Residue replacements in a minibinder against a Nitrosotenuis Fido domain-containing protein

Target sequence: MQEIRYIDRQRIIDINKKIIRLWNARHTDRLESVNVGTDRIDGVLQIVVSAGNDLPFENMIIEKAAYLVGGLAWAQAFSGGNKRTAVLSCSLFLSQNGHRLNIPDDENPQLRQLLYDIQEERSEINRQIIEKIILYITKHISVV

Starting binder, 64 residues: QKKKLSFSELQGMSLEEVEEVLKEVMGPDEGEVIEDIIKEEKEFLDDEDLLNFLLLLLLLNFFD

Here is the predicted structure of the unmutated complex.
């Protein structure tokens, strides 16, 4: 049976560094520094490993992807780029598991709004938010 | 002023075409960083996954 390929902490950190590098190239008067809360990243990754293990493979990877993007966006492990890091990490996780997150043709307000909704959950990620993320991913995912 | 890229304009392009367009649109400093990111990510991603990574990176850059 297929094994799940997880994205690791260092890969997530390297993604954030790329986001910060790009930001700094554009905003030379408002430089961002890379500041990493590794414990928060590890906490998210532990939740991802535990999520969805009782589900069929495709549903399992979508469940895990939802906790990954939601957990990273919410945890604020970085000083900047948390939303972008979360989405890119989710996309890479799905790619490692034979799926692709397809971005709509237009600037999709649904994705942008979902990311804001995730960040409004100040106390903890809850199942209602995870279900919204699952619906988004399900709608925009394809098998590679 | 109108340097906004549509996602649909980029989806039909090769990796080299996307890189060239991004260098034209964003400017030399951002283009240099994108070029470096492409070189680094080629160690991990095939061309299709890398293209999708770049499209996501650029789309999300406008979120903040």
């Amino acid at each position: 049976m297929q094994e799940i390929r997880y994205i690791d902490r260092q890969r997530i950190i390297d993604i954030n560094k790329k986001i910060i590098r790009l930001w700094n190239a554009r905003h030379t008067d408002r430089l961002e520094s890379v500041n990493v809360g590794t414990d928060r990243i590890d906490g998210v990754l532990q939740i991802v490993v535990s999520a969805g293990n009782d589900l069929p493979f495709e549903n399992m990877i979508i469940e895990k992807a939802a906790y990954l993007v939601g957990g990273l966006a919410w945890a604020q492990a970085f000083s900047g780029g948390n939303k972008r890091t979360a989405v890119l990490s989710c996309s890479l996780f799905l790619s490692q598991n034979g799926h692709r997150l397809n971005i709509p043709d237009d600037e999709n307000p649904q994705l942008r709004q979902l990311l804001y909704d995730i960040q409004e959950e100040r106390s903890e990620i809850n199942r209602q938010i995870i279900e919204k993320i699952i619906l988004y991913i399900t709608k925009h995912i394809s098998v590679v | 002023q109108k340097k906004k890229l549509s996602f649909s304009e980029l989806q039909g392009m090769s990796l080299e075409e996307v890189e060239e367009v991004l260098k034209e649109v964003m400017g030399p400093d951002e283009g240099e960083v994108i070029e470096d990111i492409i070189k680094e990510e080629k160690e991990f991603l095939d061309d299709e996954d890398l293209l999708n990574f770049l499209l996501l990176l650029l789309l999300l850059n406008f979120f903040d």

The site is mostly helical. The target's Leu22, Val87, Leu88 and Leu92 offer nonpolar surface, flanked by its basic Lys18, Arg21, Arg26, Arg84 and Arg100, and by a loop running from Ile103 to Asn108. The binder meets it mainly with helices 3 and 4. All structures and binding outcomes here are computed, and none is measured.

The first trial is F7W, in binder helix 1, and computed binding stays about the same. Phe7 rests against the target's Ile103 and Pro104, while the larger tryptophan lies against Asn102, apparently an even exchange. The starting design remains the running best.

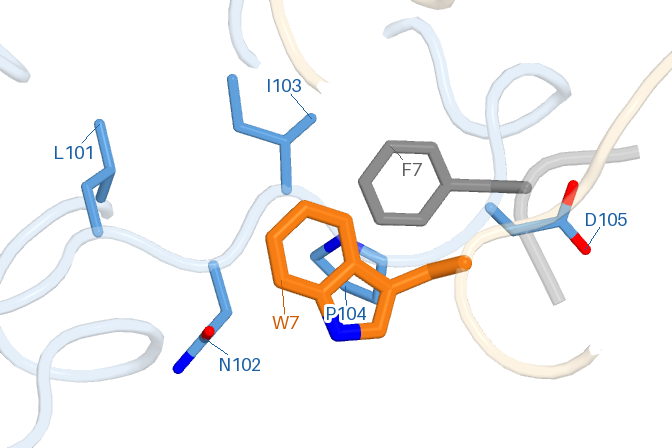
F7W beside the target's Asn102, Ile103 and Pro104, with the old side chain gray, the new one orange and target residues blue. Here and below, any dashes link polar atoms that lie close in one sampled model; only those that persist from model to model count as bonds in the text.

With L57R, in helix 4, computed binding drops sharply. Leu57 sits against the target's Leu22 and Leu88, whereas the arginine variant cannot be docked with confidence. Placing a charge between these nonpolar side chains is probably costly, and Leu57 stays.

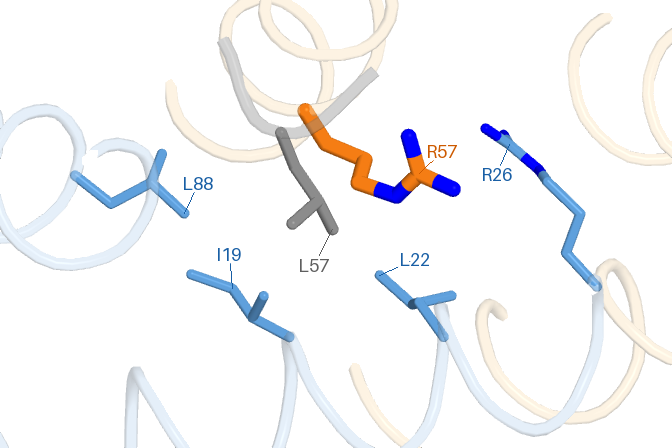
L57R with the target's Ile19, Leu22, Arg26 and Leu88.

L57K gives a far poorer predicted binder, again with no reliable placement. Lysine is slimmer than arginine, but its charged tip would likewise have to shed water to occupy this leucine-lined spot. It is discarded.

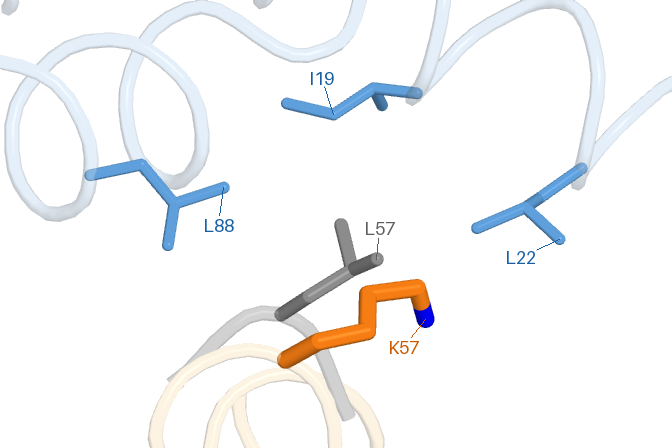
L57K among the target's Ile19, Leu22 and Leu88.

D64F, at the binder's C-terminus, is expected to enhance affinity and becomes the running best. Asp64 forms salt bridges with the target's Lys83 and Arg84. Phe64 instead lies against Leu111, Arg112 and Leu115, and its backbone hydrogen-bonds to Arg112. Covering this largely nonpolar patch seems to be worth more than the lost charge pairs.

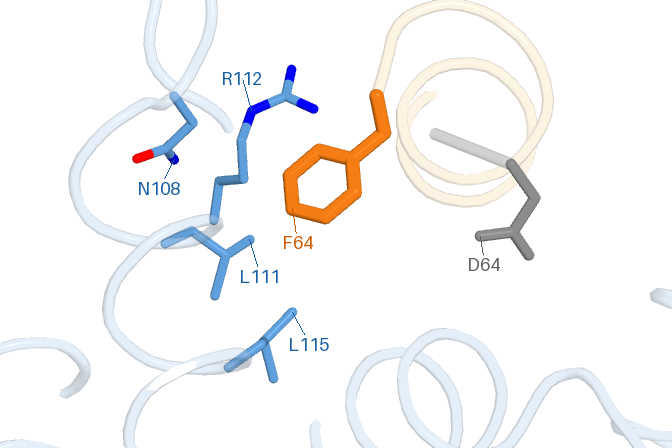
D64F by the target's Asn108, Leu111, Arg112 and Leu115, with the old binder laid onto the new pose.

After I37M, in helix 3, the modelled interaction gets weaker. Both side chains touch the target's Lys18, while the binder's Phe62 loses contact with the target's Leu22. Flexible methionine may fit less snugly than branched isoleucine, which is kept.

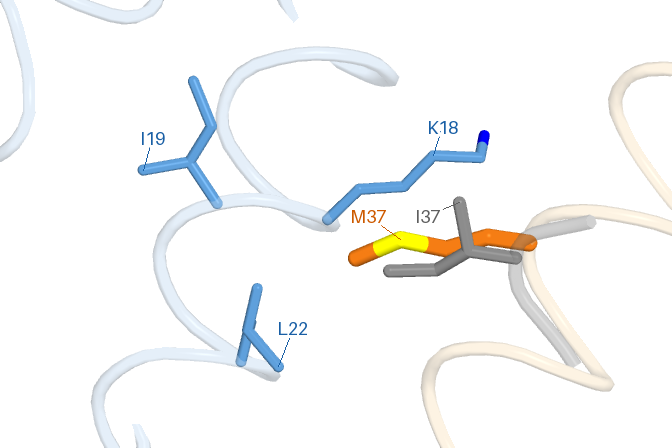
I37M near the target's Lys18, Ile19 and Leu22.

I37D is expected to reduce affinity greatly, and it yields no trustworthy pose. An acid might seem a natural partner for the target's Lys18, but Ile37 probably serves to cover the hydrocarbon part of that lysine, which a short, charged aspartate cannot do. The running best is unchanged.

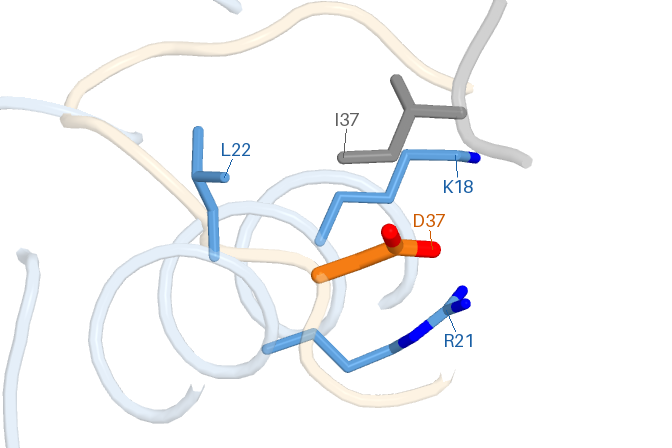
I37D near the target's Lys18, Arg21 and Leu22, with the variant laid onto the earlier design's pose.

N61H, in helix 4, makes a better predicted binder and is carried forward. Asn61 touches the target's Leu22 and hydrogen-bonds to Arg84 and the Ile19 backbone. Histidine gives up those bonds and lies against Leu22 and Arg26, while the binder's Glu30 regains a contact with Leu22. A compact, flat ring may suit this mixed nonpolar and charged surface better.

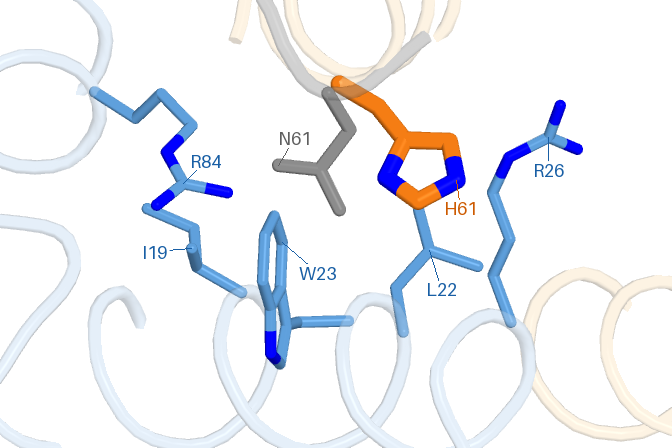
N61H with the target's Ile19, Leu22, Trp23, Arg26 and Arg84.

The next trial combines G27E, E30D and L59F, and computed binding goes down steeply. Binder position 27 has no lasting target contact either way. Asp30 keeps the salt bridge to the target's Arg26 but loses Glu30's close fit against Leu22, Ala25 and Arg26. Phe59 adds the target's Ile103 and Pro109 to the existing Pro104 contact. The shorter acid may be responsible, but no replacement is isolated, and all are dropped.

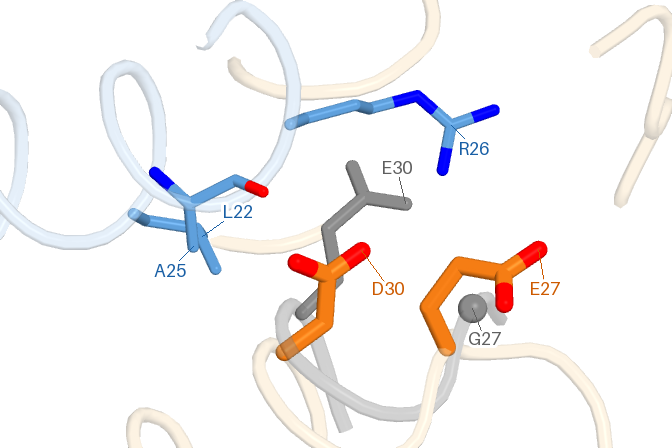
E30D and G27E, shown with the target's Leu22, Ala25 and Arg26.

With L57E, the modelled interaction gets much weaker and no dependable pose emerges. Since negative charge fares as poorly as positive, the likely problem is any charge between the target's Leu22 and Leu88. Leucine is retained.

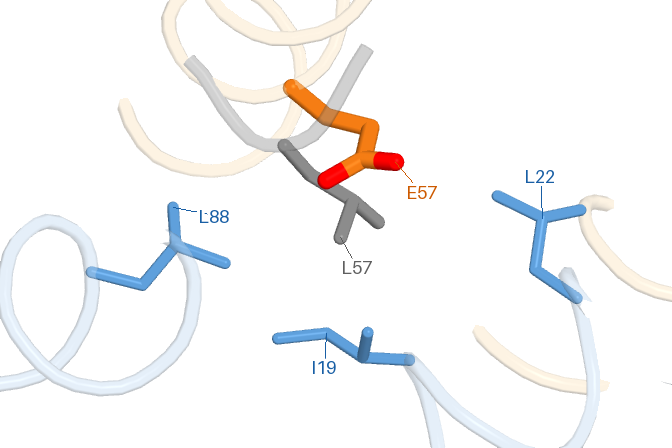
L57E facing the target's Ile19, Leu22 and Leu88.

L56V, in helix 4, leaves computed binding essentially level. Leu56 touches the target's Val87 and Leu88, and valine touches Leu88 and Ser91. A smaller nonpolar side chain appears to be tolerated, but the running best keeps Leu56.

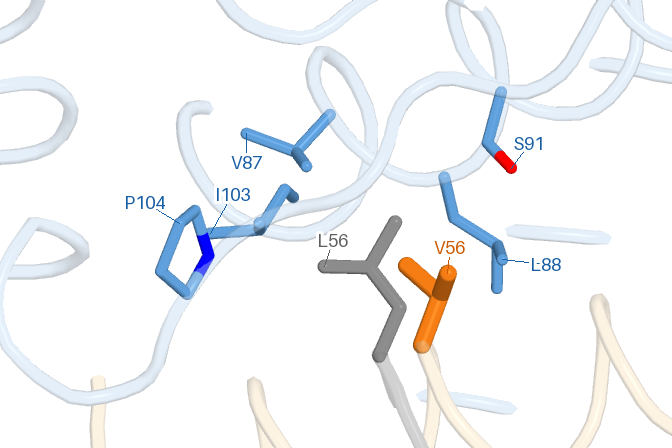
L56V with the target's Val87, Leu88, Ser91, Ile103 and Pro104.

Together, D29T, E48P and H61Y give a much poorer predicted binder and are set aside. Thr29 settles against the target's Ala25, which Asp29 only grazes. Pro48 loses Glu48's salt bridge to the target's Arg100 and may disturb helix 4, since proline lacks a backbone hydrogen-bond donor. Tyr61 still meets the target's Leu22 and Arg26. This trial alone cannot apportion the loss.

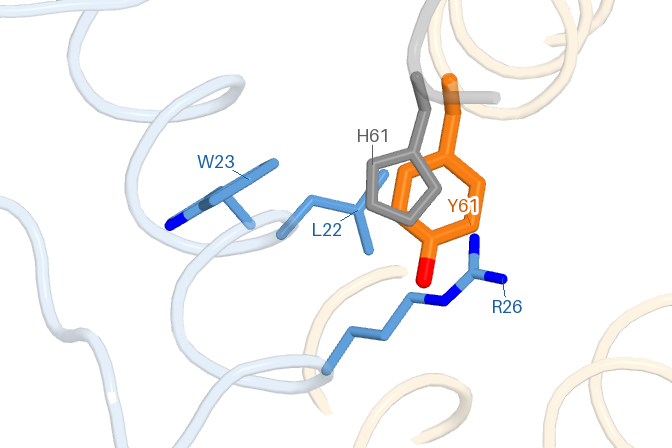
H61Y beside the target's Leu22, Trp23 and Arg26.

For H61Y alone, computed binding goes down, though less than with the combination. Here tyrosine keeps the target's Leu22 but loses Arg26, and the neighbouring binder Phe62 also leaves Arg26. The larger ring may fit this space less well, so His61 stays.

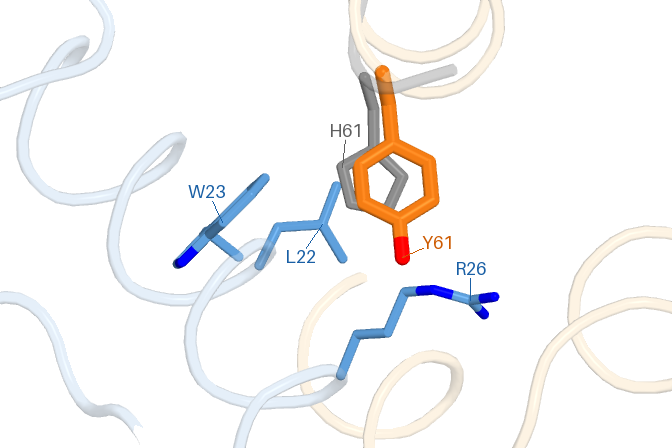
The single replacement H61Y with the target's Leu22, Trp23 and Arg26.

L45Y, in the loop between helices 3 and 4, is expected to reduce affinity. Tyrosine touches the target's Leu92 just as Leu45 does, but the binder's Phe53 loses its own contact there. The bulkier ring may crowd this nonpolar cluster, and it is not kept.

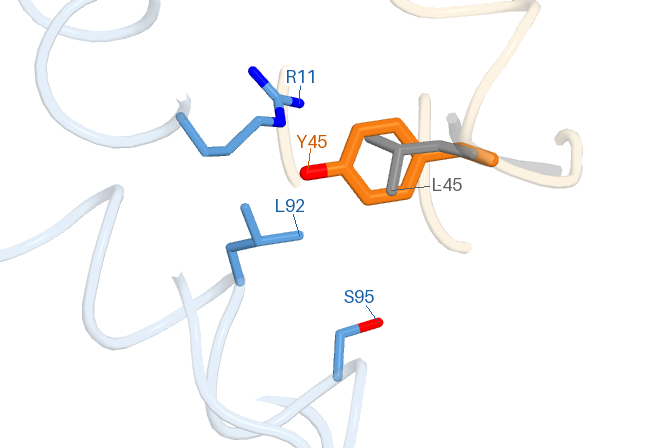
L45Y near the target's Arg11, Leu92 and Ser95.

Q11R, in binder helix 1, makes little difference to predicted affinity. Gln11 leans against the target's Ile103, whereas arginine hydrogen-bonds to that residue's backbone. The binder's Phe64 meanwhile loses the target's Leu115, so gains and losses may cancel. The running best stands.

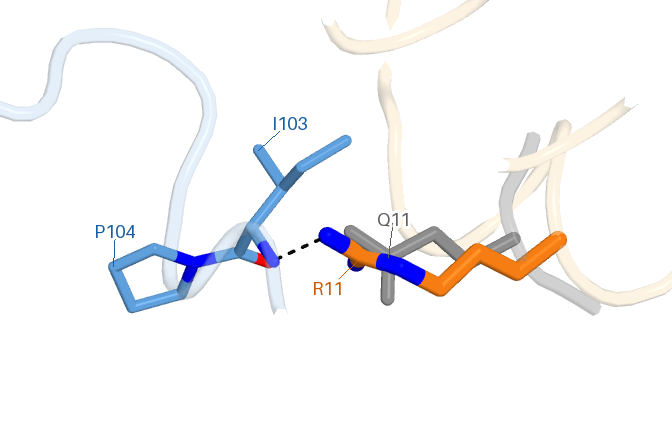
Q11R next to the target's Ile103 and Pro104.

Combining E30Y, L56V and L60D makes the modelled interaction far weaker. Tyr30 touches the target's Leu22 and Arg26 but has no salt bridge, and Val56 adds a contact with Ser91. Asp60 pairs with the target's Arg84 but gives up Leu60's contacts with Val87 and Leu88. Because L56V alone is neutral, suspicion falls on the other two, perhaps especially the charge beside nonpolar surface. None is carried forward.

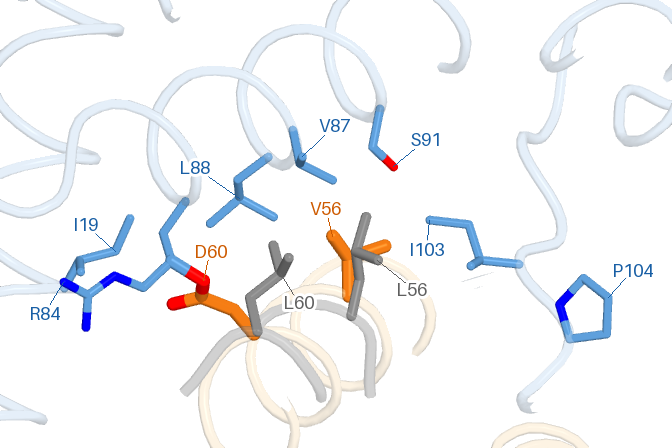
L56V and L60D with the target's Ile19, Arg84, Val87, Leu88, Ser91 and Ile103.

E30K, in helix 3, gives a poorer predicted binder. Glu30 lies along the target's Leu22, Ala25 and Arg26 and forms a salt bridge with the arginine. Lysine retains only Ala25, adding a hydrogen bond to its backbone. Reversing the charge probably turns attraction to Arg26 into repulsion, and Glu30 remains.

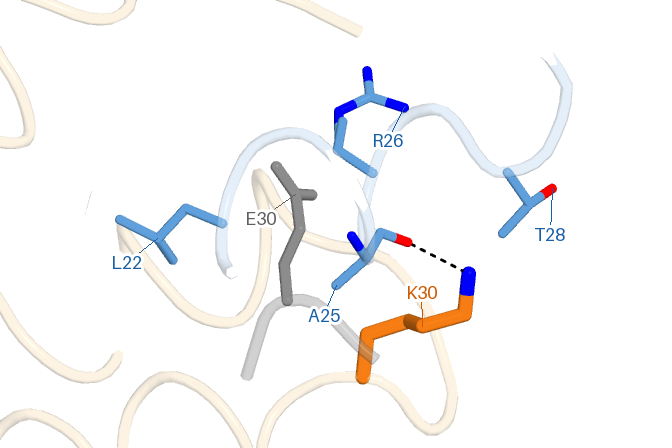
E30K with the target's Leu22, Ala25, Arg26 and Thr28.

With D29E, computed binding hardly moves. Either acid only brushes the target's Ala25, so the extra length seems to matter little at this edge of the interface. The running best keeps Asp29.

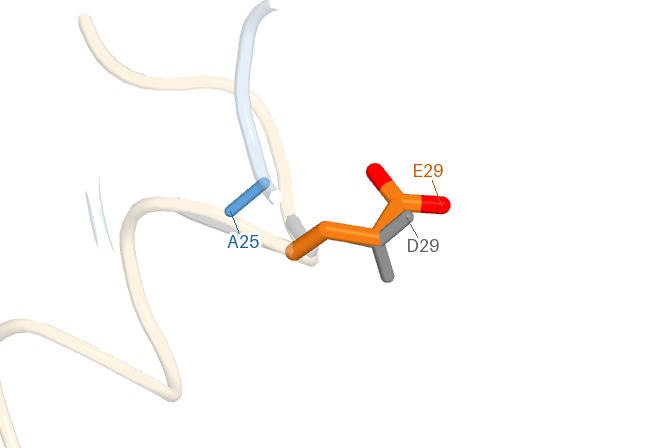
D29E beside the target's Ala25.

S6N, Q11R and L56V together are expected to enhance affinity, and they give a new running best. Ser6 skims the target's Asp106, and Asn6 has no persistent contact. The binder's Arg11 hydrogen-bonds to the target's Ile103 backbone and now also forms a salt bridge with Asp105. Val56 trades the target's Val87 for Ser91 and Ile103 while keeping Leu88. Q11R and L56V are each neutral alone and S6N is untested alone, so credit belongs to the set, which may fit the target's loop better.

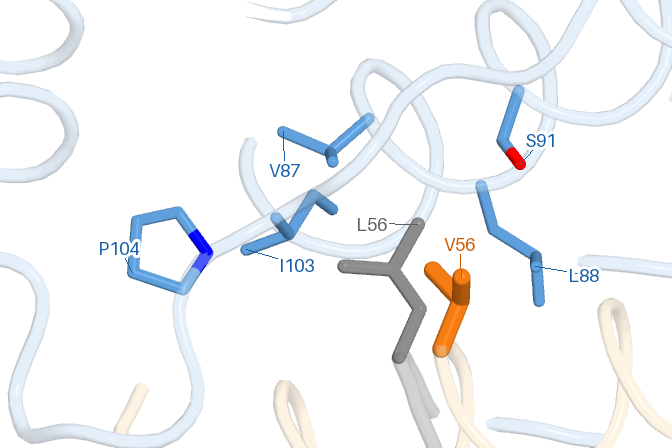
L56V amid the target's Val87, Leu88, Ser91, Ile103 and Pro104.

This design is the overall best. It carries S6N, Q11R, L56V, N61H and D64F, has a confidently modelled interface, and is a far better predicted binder than the start.

Final sequence: QKKKLNFSELRGMSLEEVEEVLKEVMGPDEGEVIEDIIKEEKEFLDDEDLLNFLLVLLLLHFFF

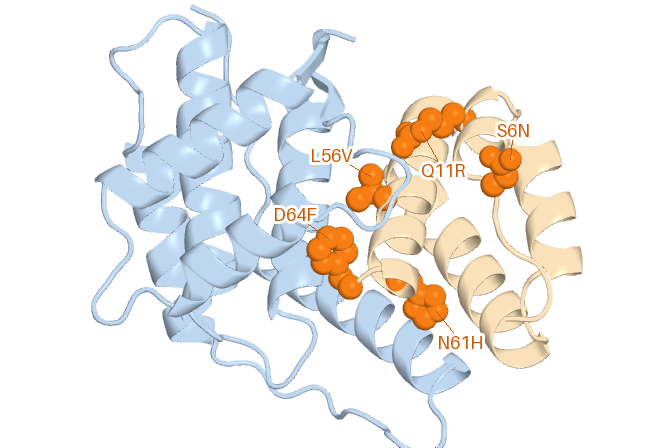
The whole final complex, with the target pale blue, the binder pale orange and side chains that differ from the start as orange spheres.

Against this target, the predictions favor a nonpolar centre on binder helix 4. Leu57 covers the target's Leu22 and Leu88, with leucine or valine at binder position 56 and, on less direct evidence, leucine at 60. They also favor Ile37 along the target's Lys18, Leu45 against its Leu92, a compact histidine at 61 by its Leu22 and Arg26, and Phe64 on its Leu111 and Leu115 patch.

Around that centre, the models favor complementary charges. The binder's Glu30 pairs with the target's Arg26, and its Arg11 pairs with the target's Asp105, though that replacement helps only as part of a set. The binder's Glu40, Glu41 and Asp49 also meet basic target residues, but are untested.

The predictions argue against charge of either sign at binder position 57, aspartate or methionine at 37, lysine at 30, and tyrosine at 45 or 61. A salt bridge appears useful here when it accompanies close nonpolar contact, and a poor substitute for it.